Our target was a YlxR domain-containing protein from Spiroplasma, or possibly one domain of it. The site in question combined its N-terminal segment, a short strand leading into a helix, several loops and its C-terminal end, a surface of mixed charged and hydrophobic side chains.

The target sequence was: MVNKQIILRKDVASNKMYPKQEMIRIVKNNEGQIFIDLSKKANGRGAYLKPDPQAVEKIKKTRALERCLKVKITPEIYDLILKEINDNWD

We began from this 94-residue minibinder: SNLSPAEKIRRYRRRIALFRRYRANPTPENKRAYVALLERILREDPDADPDDRQYIRVIAEIVREGRASVESPRRPLRRDIHYQKVMIRELEAQ

Every structure and outcome here was computed, and none was measured in an assay. At each step a script mutated the best design so far, which I'll call the baseline. The starting design could not be placed reliably on the target, so we began without knowing what its residues touched.

The first step changed binder Gln54 to His in helix 3 and Glu90 to Asn in helix 4. Predicted binding was reduced. The variant had no dependable placement either, and the starting design remained the baseline.

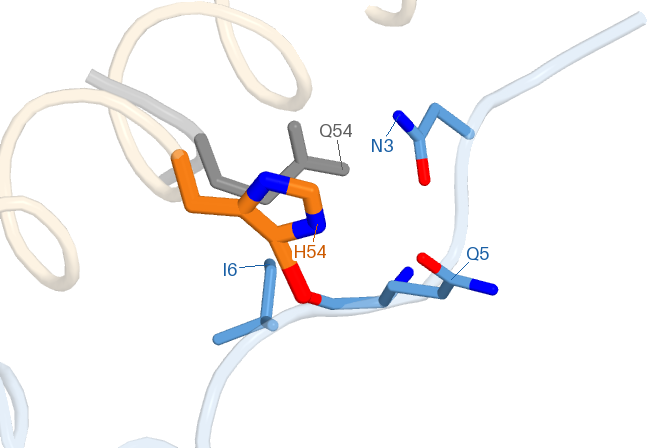
Binder Gln54 to His near target Asn3, Gln5 and Ile6, with the old side chain gray, the new one orange and the target residues blue. Throughout, dashed lines are the polar contacts of just the one model drawn; the discussion ignores those that don't recur across predictions.

Step two took Asp52 to Ala and Gln54 to Arg, making the binder's helix 3 more positively charged. The predicted effect was negative, with no trustworthy contacts to explain it, and both mutations were dropped.

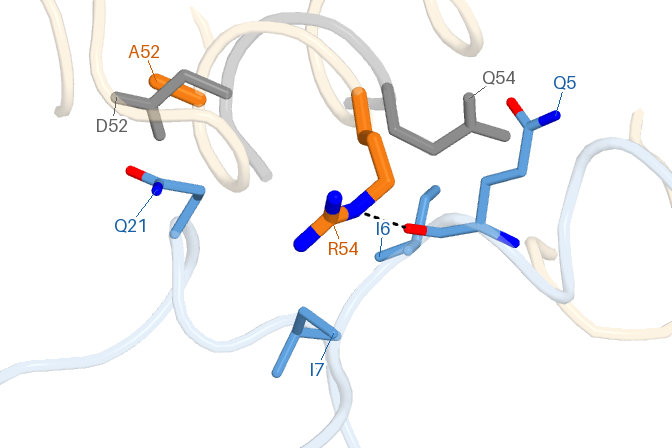
Binder Asp52 to Ala and Gln54 to Arg, with target Gln5, Ile6, Ile7 and Gln21.

Next came binder Arg20 to Glu in helix 1 and Arg89 to Gln in helix 4, reversing one positive charge and removing another. This reduced predicted binding, and the binder's position stayed uncertain.

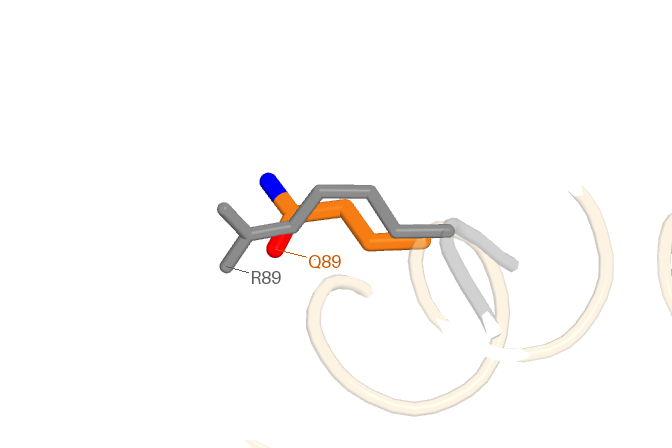
Binder Arg89 to Gln, with the old binder overlaid on the new pose and no target residue close enough to draw.

In step four, binder Arg23 went to Leu in helix 1 and Asp51 to Arg in helix 3. The modelled interface deteriorated. Both mutations altered charge, but without a settled pose I could not say which mattered.

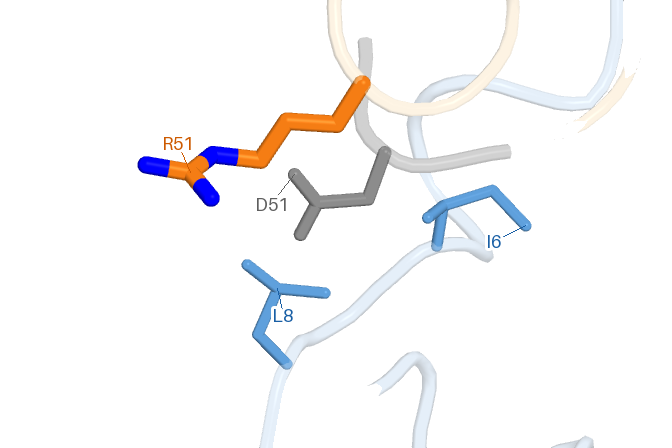
Binder Asp51 to Arg near target Ile6 and Leu8, with the old binder overlaid on the new pose.

Step five put aromatic rings at the same binder positions, Arg23 to Tyr and Asp51 to Phe. Predicted binding was reduced, and the added hydrophobic surface produced no reliable way of docking.

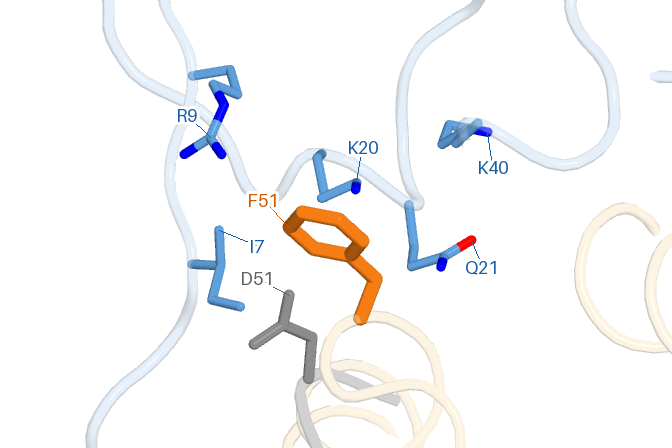
Binder Asp51 to Phe, with target Ile7, Arg9, Lys20, Gln21 and Lys40.

The sixth step paired binder Gln54 to Arg with Arg79 to Asn in helix 4. Predicted binding was essentially unchanged, the pose was still unresolved, and the baseline stayed. Arg54 had also appeared in step two, so the differing outcomes presumably reflected its partner mutations.

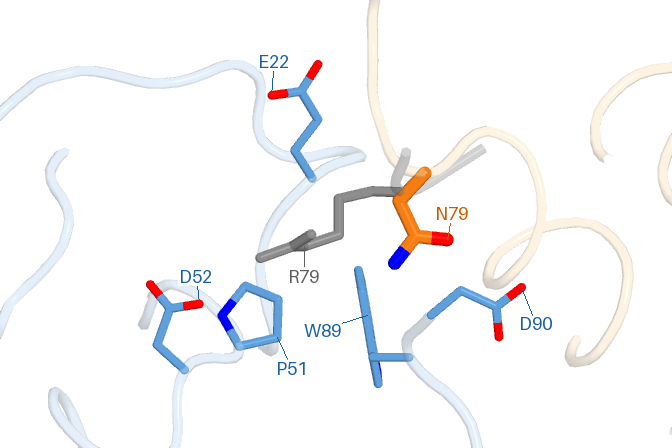
Binder Arg79 to Asn, with target Glu22, Pro51, Asp52, Trp89 and Asp90.

Step seven made the binder's helix 3 more acidic, through Gln54 to Asp and Val58 to Glu. The pair had a negative predicted effect, for which the uncertain structure offered no explanation.

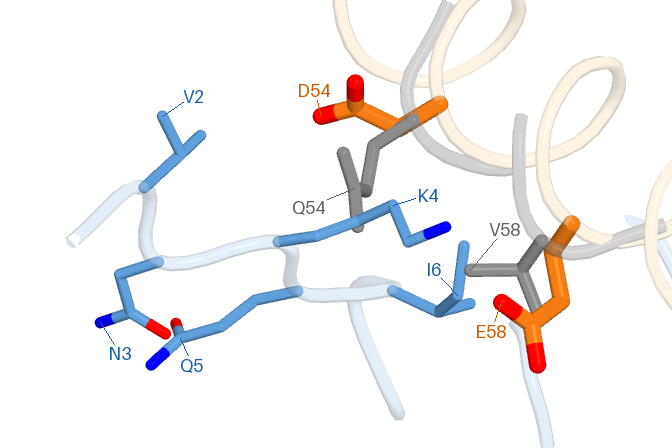
Binder Gln54 to Asp and Val58 to Glu, beside target Val2 through Ile6.

Step eight, in the same helix, changed Asp51 to Leu and Tyr55 to Ser, removing a charge and an aromatic ring. The modelled interface deteriorated, and no clear placement emerged.

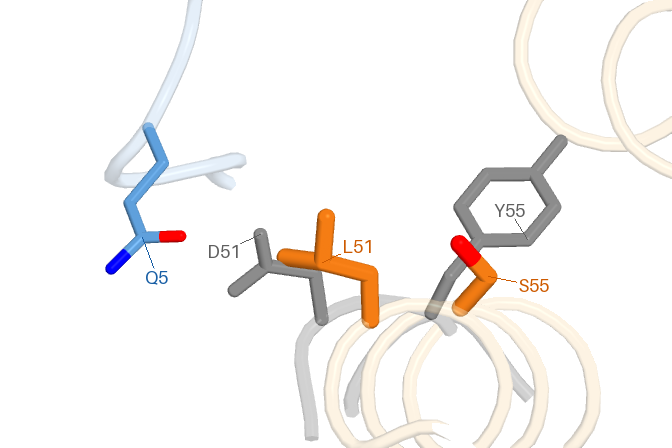
Binder Asp51 to Leu and Tyr55 to Ser near target Gln5, with the old binder overlaid on the new pose.

Then came binder Tyr55 to Glu together with Glu90 to Asp. Predicted binding was reduced. Like the previous step, this one removed Tyr55, which suggested that the ring might be useful, although neither step isolated it or yielded credible contacts.

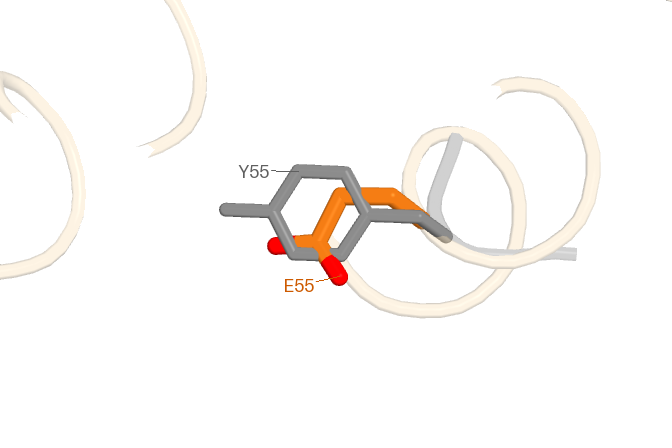
Binder Tyr55 to Glu, with the old binder overlaid on the new pose and no target residue within drawing range.

Step ten changed binder Arg23 to Asn and Gln54 to Val. The predicted effect was negative. Both new residues are generally poorer helix formers than those they replaced, a possible cause that the doubtful pose could not confirm.

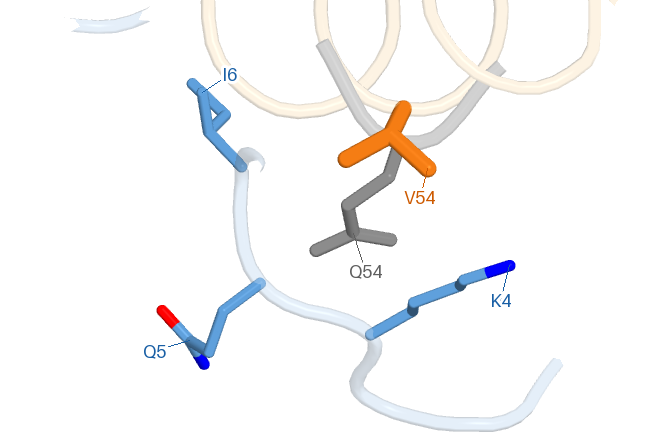
Binder Gln54 to Val, with target Lys4, Gln5 and Ile6.

In step eleven, two binder side chains became shorter, Val58 to Ala and Arg89 to Gln. Predicted binding was reduced, again without interpretable contacts.

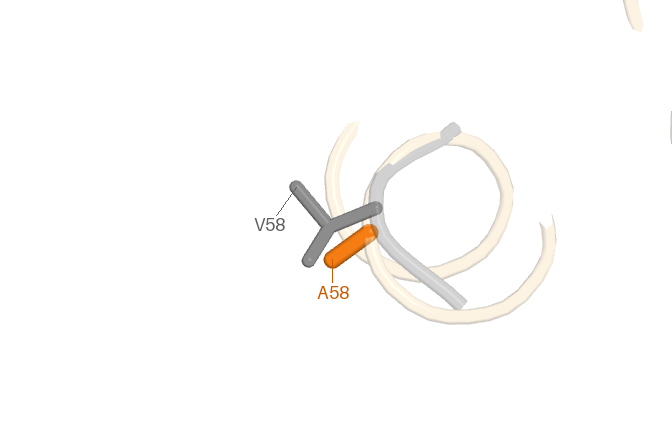
Binder Val58 to Ala, with the old binder overlaid on the new pose and no target residue near enough to show.

Step twelve took binder Asp51 to Glu and Arg89 to Tyr. The modelled interface deteriorated even though position 51 kept its charge. With the placement unsettled, either the longer acid or the loss of arginine could have been responsible.

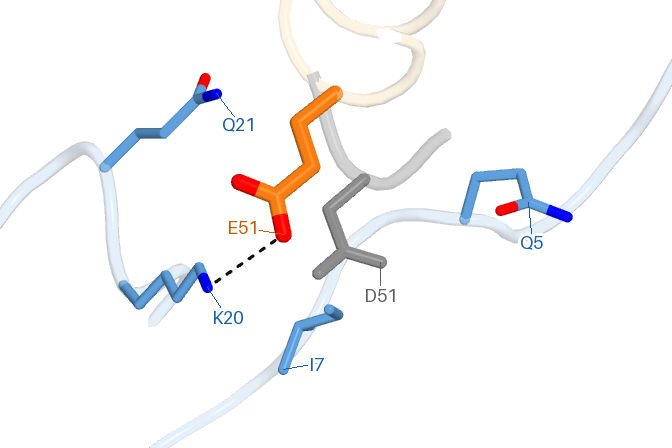
Binder Asp51 to Glu, with target Gln5, Ile7, Lys20 and Gln21.

Step thirteen added hydrophobic character to the binder, with Val58 to Ile in helix 3 and Lys85 to Met in helix 4. The predicted effect was negative and the pose remained ambiguous, so the starting design was still the baseline.

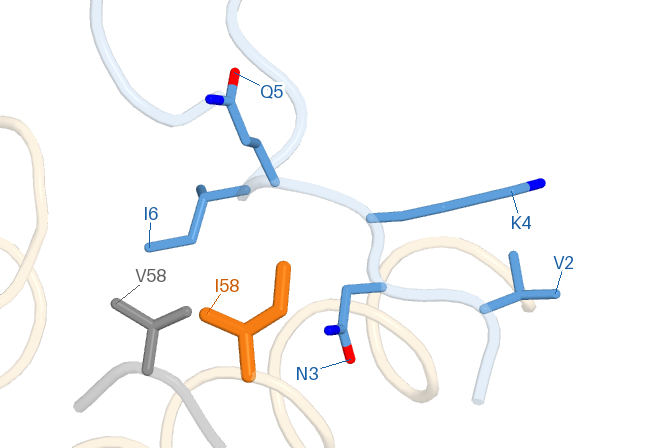
Binder Val58 to Ile, beside target Val2 through Ile6.

Step fourteen changed Arg79 to Phe and His82 to Tyr, about a turn apart on the binder's helix 4, where neither old residue had assignable contacts. Predicted binding was greatly improved, and this variant became the baseline.

Now there was a pose we could read. Binder Tyr82 rested against target Ile24, Glu84 and Asn88 and hydrogen bonded to Glu84, while Phe79 made no consistent contact. A ring with a polar tip plausibly suited that mixed patch, but removing the charge at 79 might also have helped, so the credit belonged to the pair.

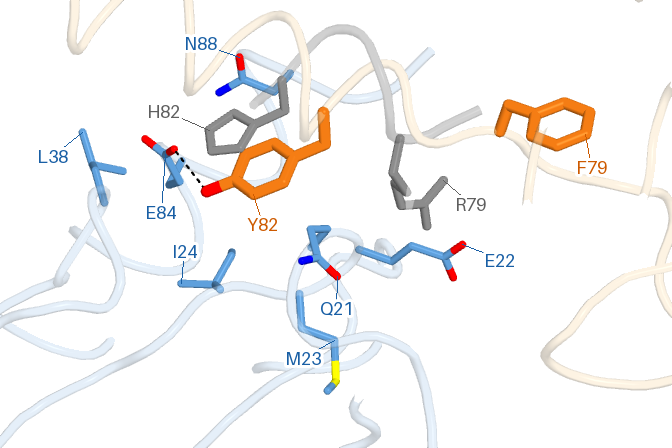
Binder Arg79 to Phe and His82 to Tyr, with target residues including Gln21, Glu22, Ile24, Glu84 and Asn88.

Step fifteen changed binder Val58 to Tyr and returned Tyr82 to His. Val58 had touched target Ile6, and Tyr82 had occupied the patch around Glu84. The modelled interface improved greatly, giving a new baseline that carried Tyr58 and Phe79.

The binder shifted on the target. Tyr58 lay against target Val2 as well as Ile6. His82 nestled against target Asn88 and Trp89, hydrogen bonding to the Asn88 backbone and to Trp89. Binder Arg78 gained packing and a hydrogen bond at target Pro51, the latter to its backbone. Binder Gln54 left target Lys4 for Gln5, and binder Asp51 lost touch with target Ile7.

My reading was that the larger ring at 58 covered the target's hydrophobic N-terminal side chains better, while histidine fitted the shifted pose. Since swaps in both directions at 82 accompanied large gains, neither residue could be called better there in itself.

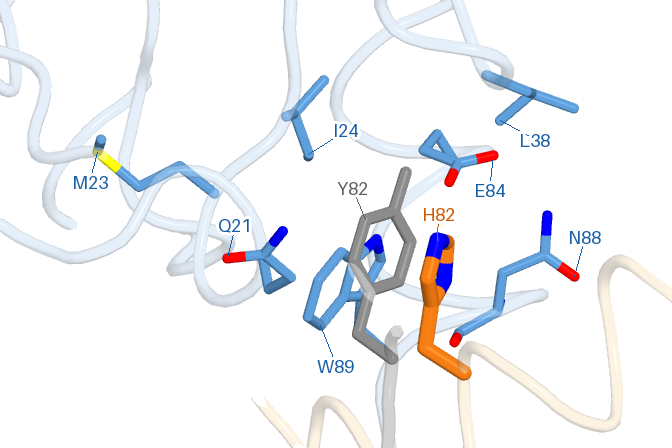
Binder Tyr82 to His, with target residues including Ile24, Glu84, Asn88 and Trp89.

Step sixteen brought binder Glu65 to Ile in helix 3 and Phe79 to Met. Glu65 had no lasting target contact, whereas Phe79 by now leaned on target Gln21. Predicted binding was sharply reduced, and the baseline held.

Ile65 also found no steady partner, and Met79 lay against target Glu22 and Pro51. Binder Arg78 lost its packing with target Pro51 and its hydrogen bond to the Trp89 backbone, and binder Arg23 stopped packing against target Asp90. New contacts with target Ile6, Ile7 and Leu38 evidently did not compensate. The flexible methionine may have displaced its neighbor Arg78, though an indirect effect from position 65 remained possible.

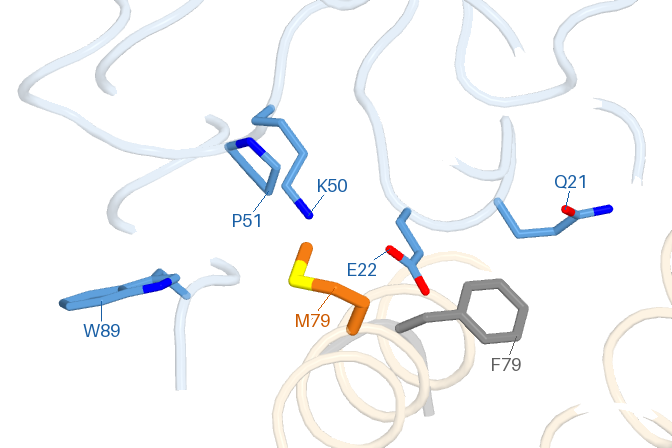
Binder Phe79 to Met, with target Gln21, Glu22, Lys50, Pro51 and Trp89.

Step seventeen changed binder Asp51 to Ala and Lys85 to Ser. Asp51 had packed against target Lys20 and formed a salt bridge with it, while its backbone hydrogen bonded to Gln21. Lys85 had touched target Asn88, hydrogen bonded to the Asp87 backbone and formed a salt bridge with Asp90. The predicted effect was negative, so neither mutation was kept.

Ala51 retained only the backbone bond, and Ser85 touched and hydrogen bonded to target Asn88, which binder Arg89 now also reached. The salt bridges at the mutated positions vanished, as did that between binder Asp49 and target Lys41. Lost charge pairing was the likely cost, though I could not divide it between the mutations.

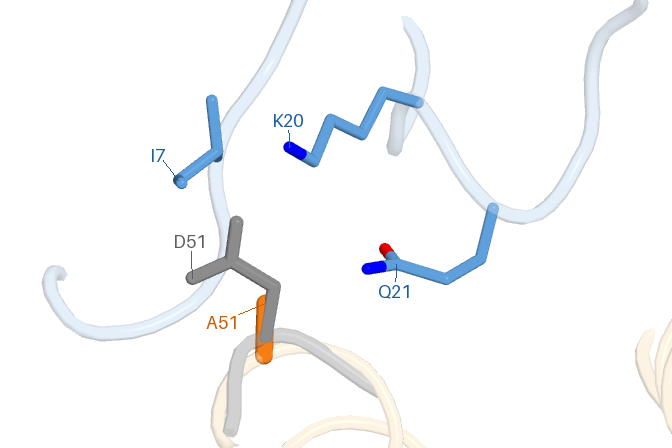
Binder Asp51 to Ala, with target Ile7, Lys20 and Gln21.

Step eighteen changed binder Leu18 to Lys in helix 1 and Pro76 to Tyr in helix 4. Neither old residue had engaged the target consistently. Predicted binding was about unchanged, and the baseline stayed. Lys18 found no stable partner and Tyr76 only grazed target Glu22, so both probably lay too far from the heart of the interface to matter much.

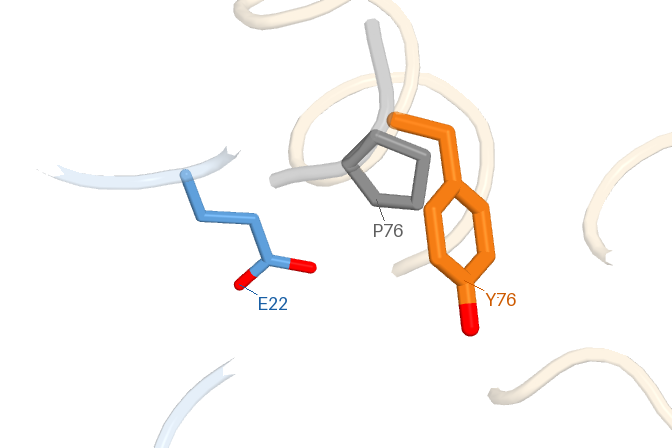
Binder Pro76 to Tyr, with target Glu22.

The best design overall was therefore the one from step fifteen. It differed from the start only by Val58 to Tyr and Arg79 to Phe, yet its predicted binding was greatly improved and its interface was modelled with confidence.

Its sequence was: SNLSPAEKIRRYRRRIALFRRYRANPTPENKRAYVALLERILREDPDADPDDRQYIRYIAEIVREGRASVESPRRPLRFDIHYQKVMIRELEAQ

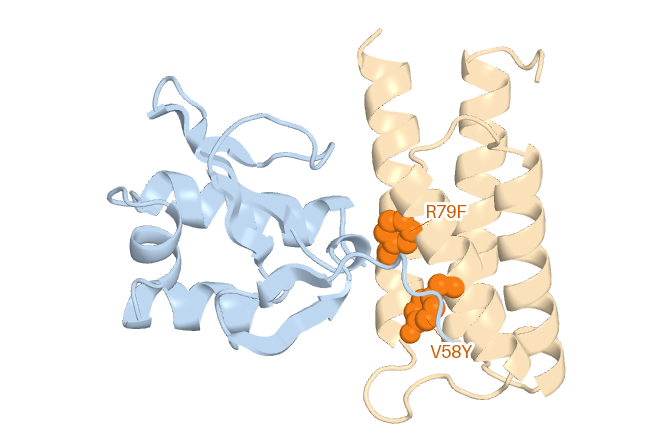
The whole final complex, with the target pale blue, the binder pale orange and the mutated side chains, Tyr58 and Phe79, as orange spheres.

So what did this target want from a binder? On helix 3, the predictions favored a design with aromatic side chains: Tyr58 over target Val2 and Ile6, and Tyr55 across target Ile6, Pro19, Gln21 and Glu22. On helix 4, they favored Phe79 against target Gln21, a hydrogen-bonding ring such as His82 at target Asn88 and Trp89, and the long, basic Arg78 reaching target Pro51, Asp52 and Trp89.

Around these, the favored design matched charges. Binder Asp49 and Asp51 met target Lys41 and Lys20, respectively. Binder Arg20, Arg23 and Lys85 surrounded target Asp90, while binder Arg75 paired with target Glu22 and binder Arg89 with target Glu84.

Because mutations always came in pairs, these individual preferences remained inferences. With that caution, the predictions argued against trimming the charged side chains at 51 and 85, replacing Tyr55 with a small or acidic residue, or combining methionine at 79 with isoleucine at 65. They favored rings at the main packing positions, with the surrounding salt bridges intact.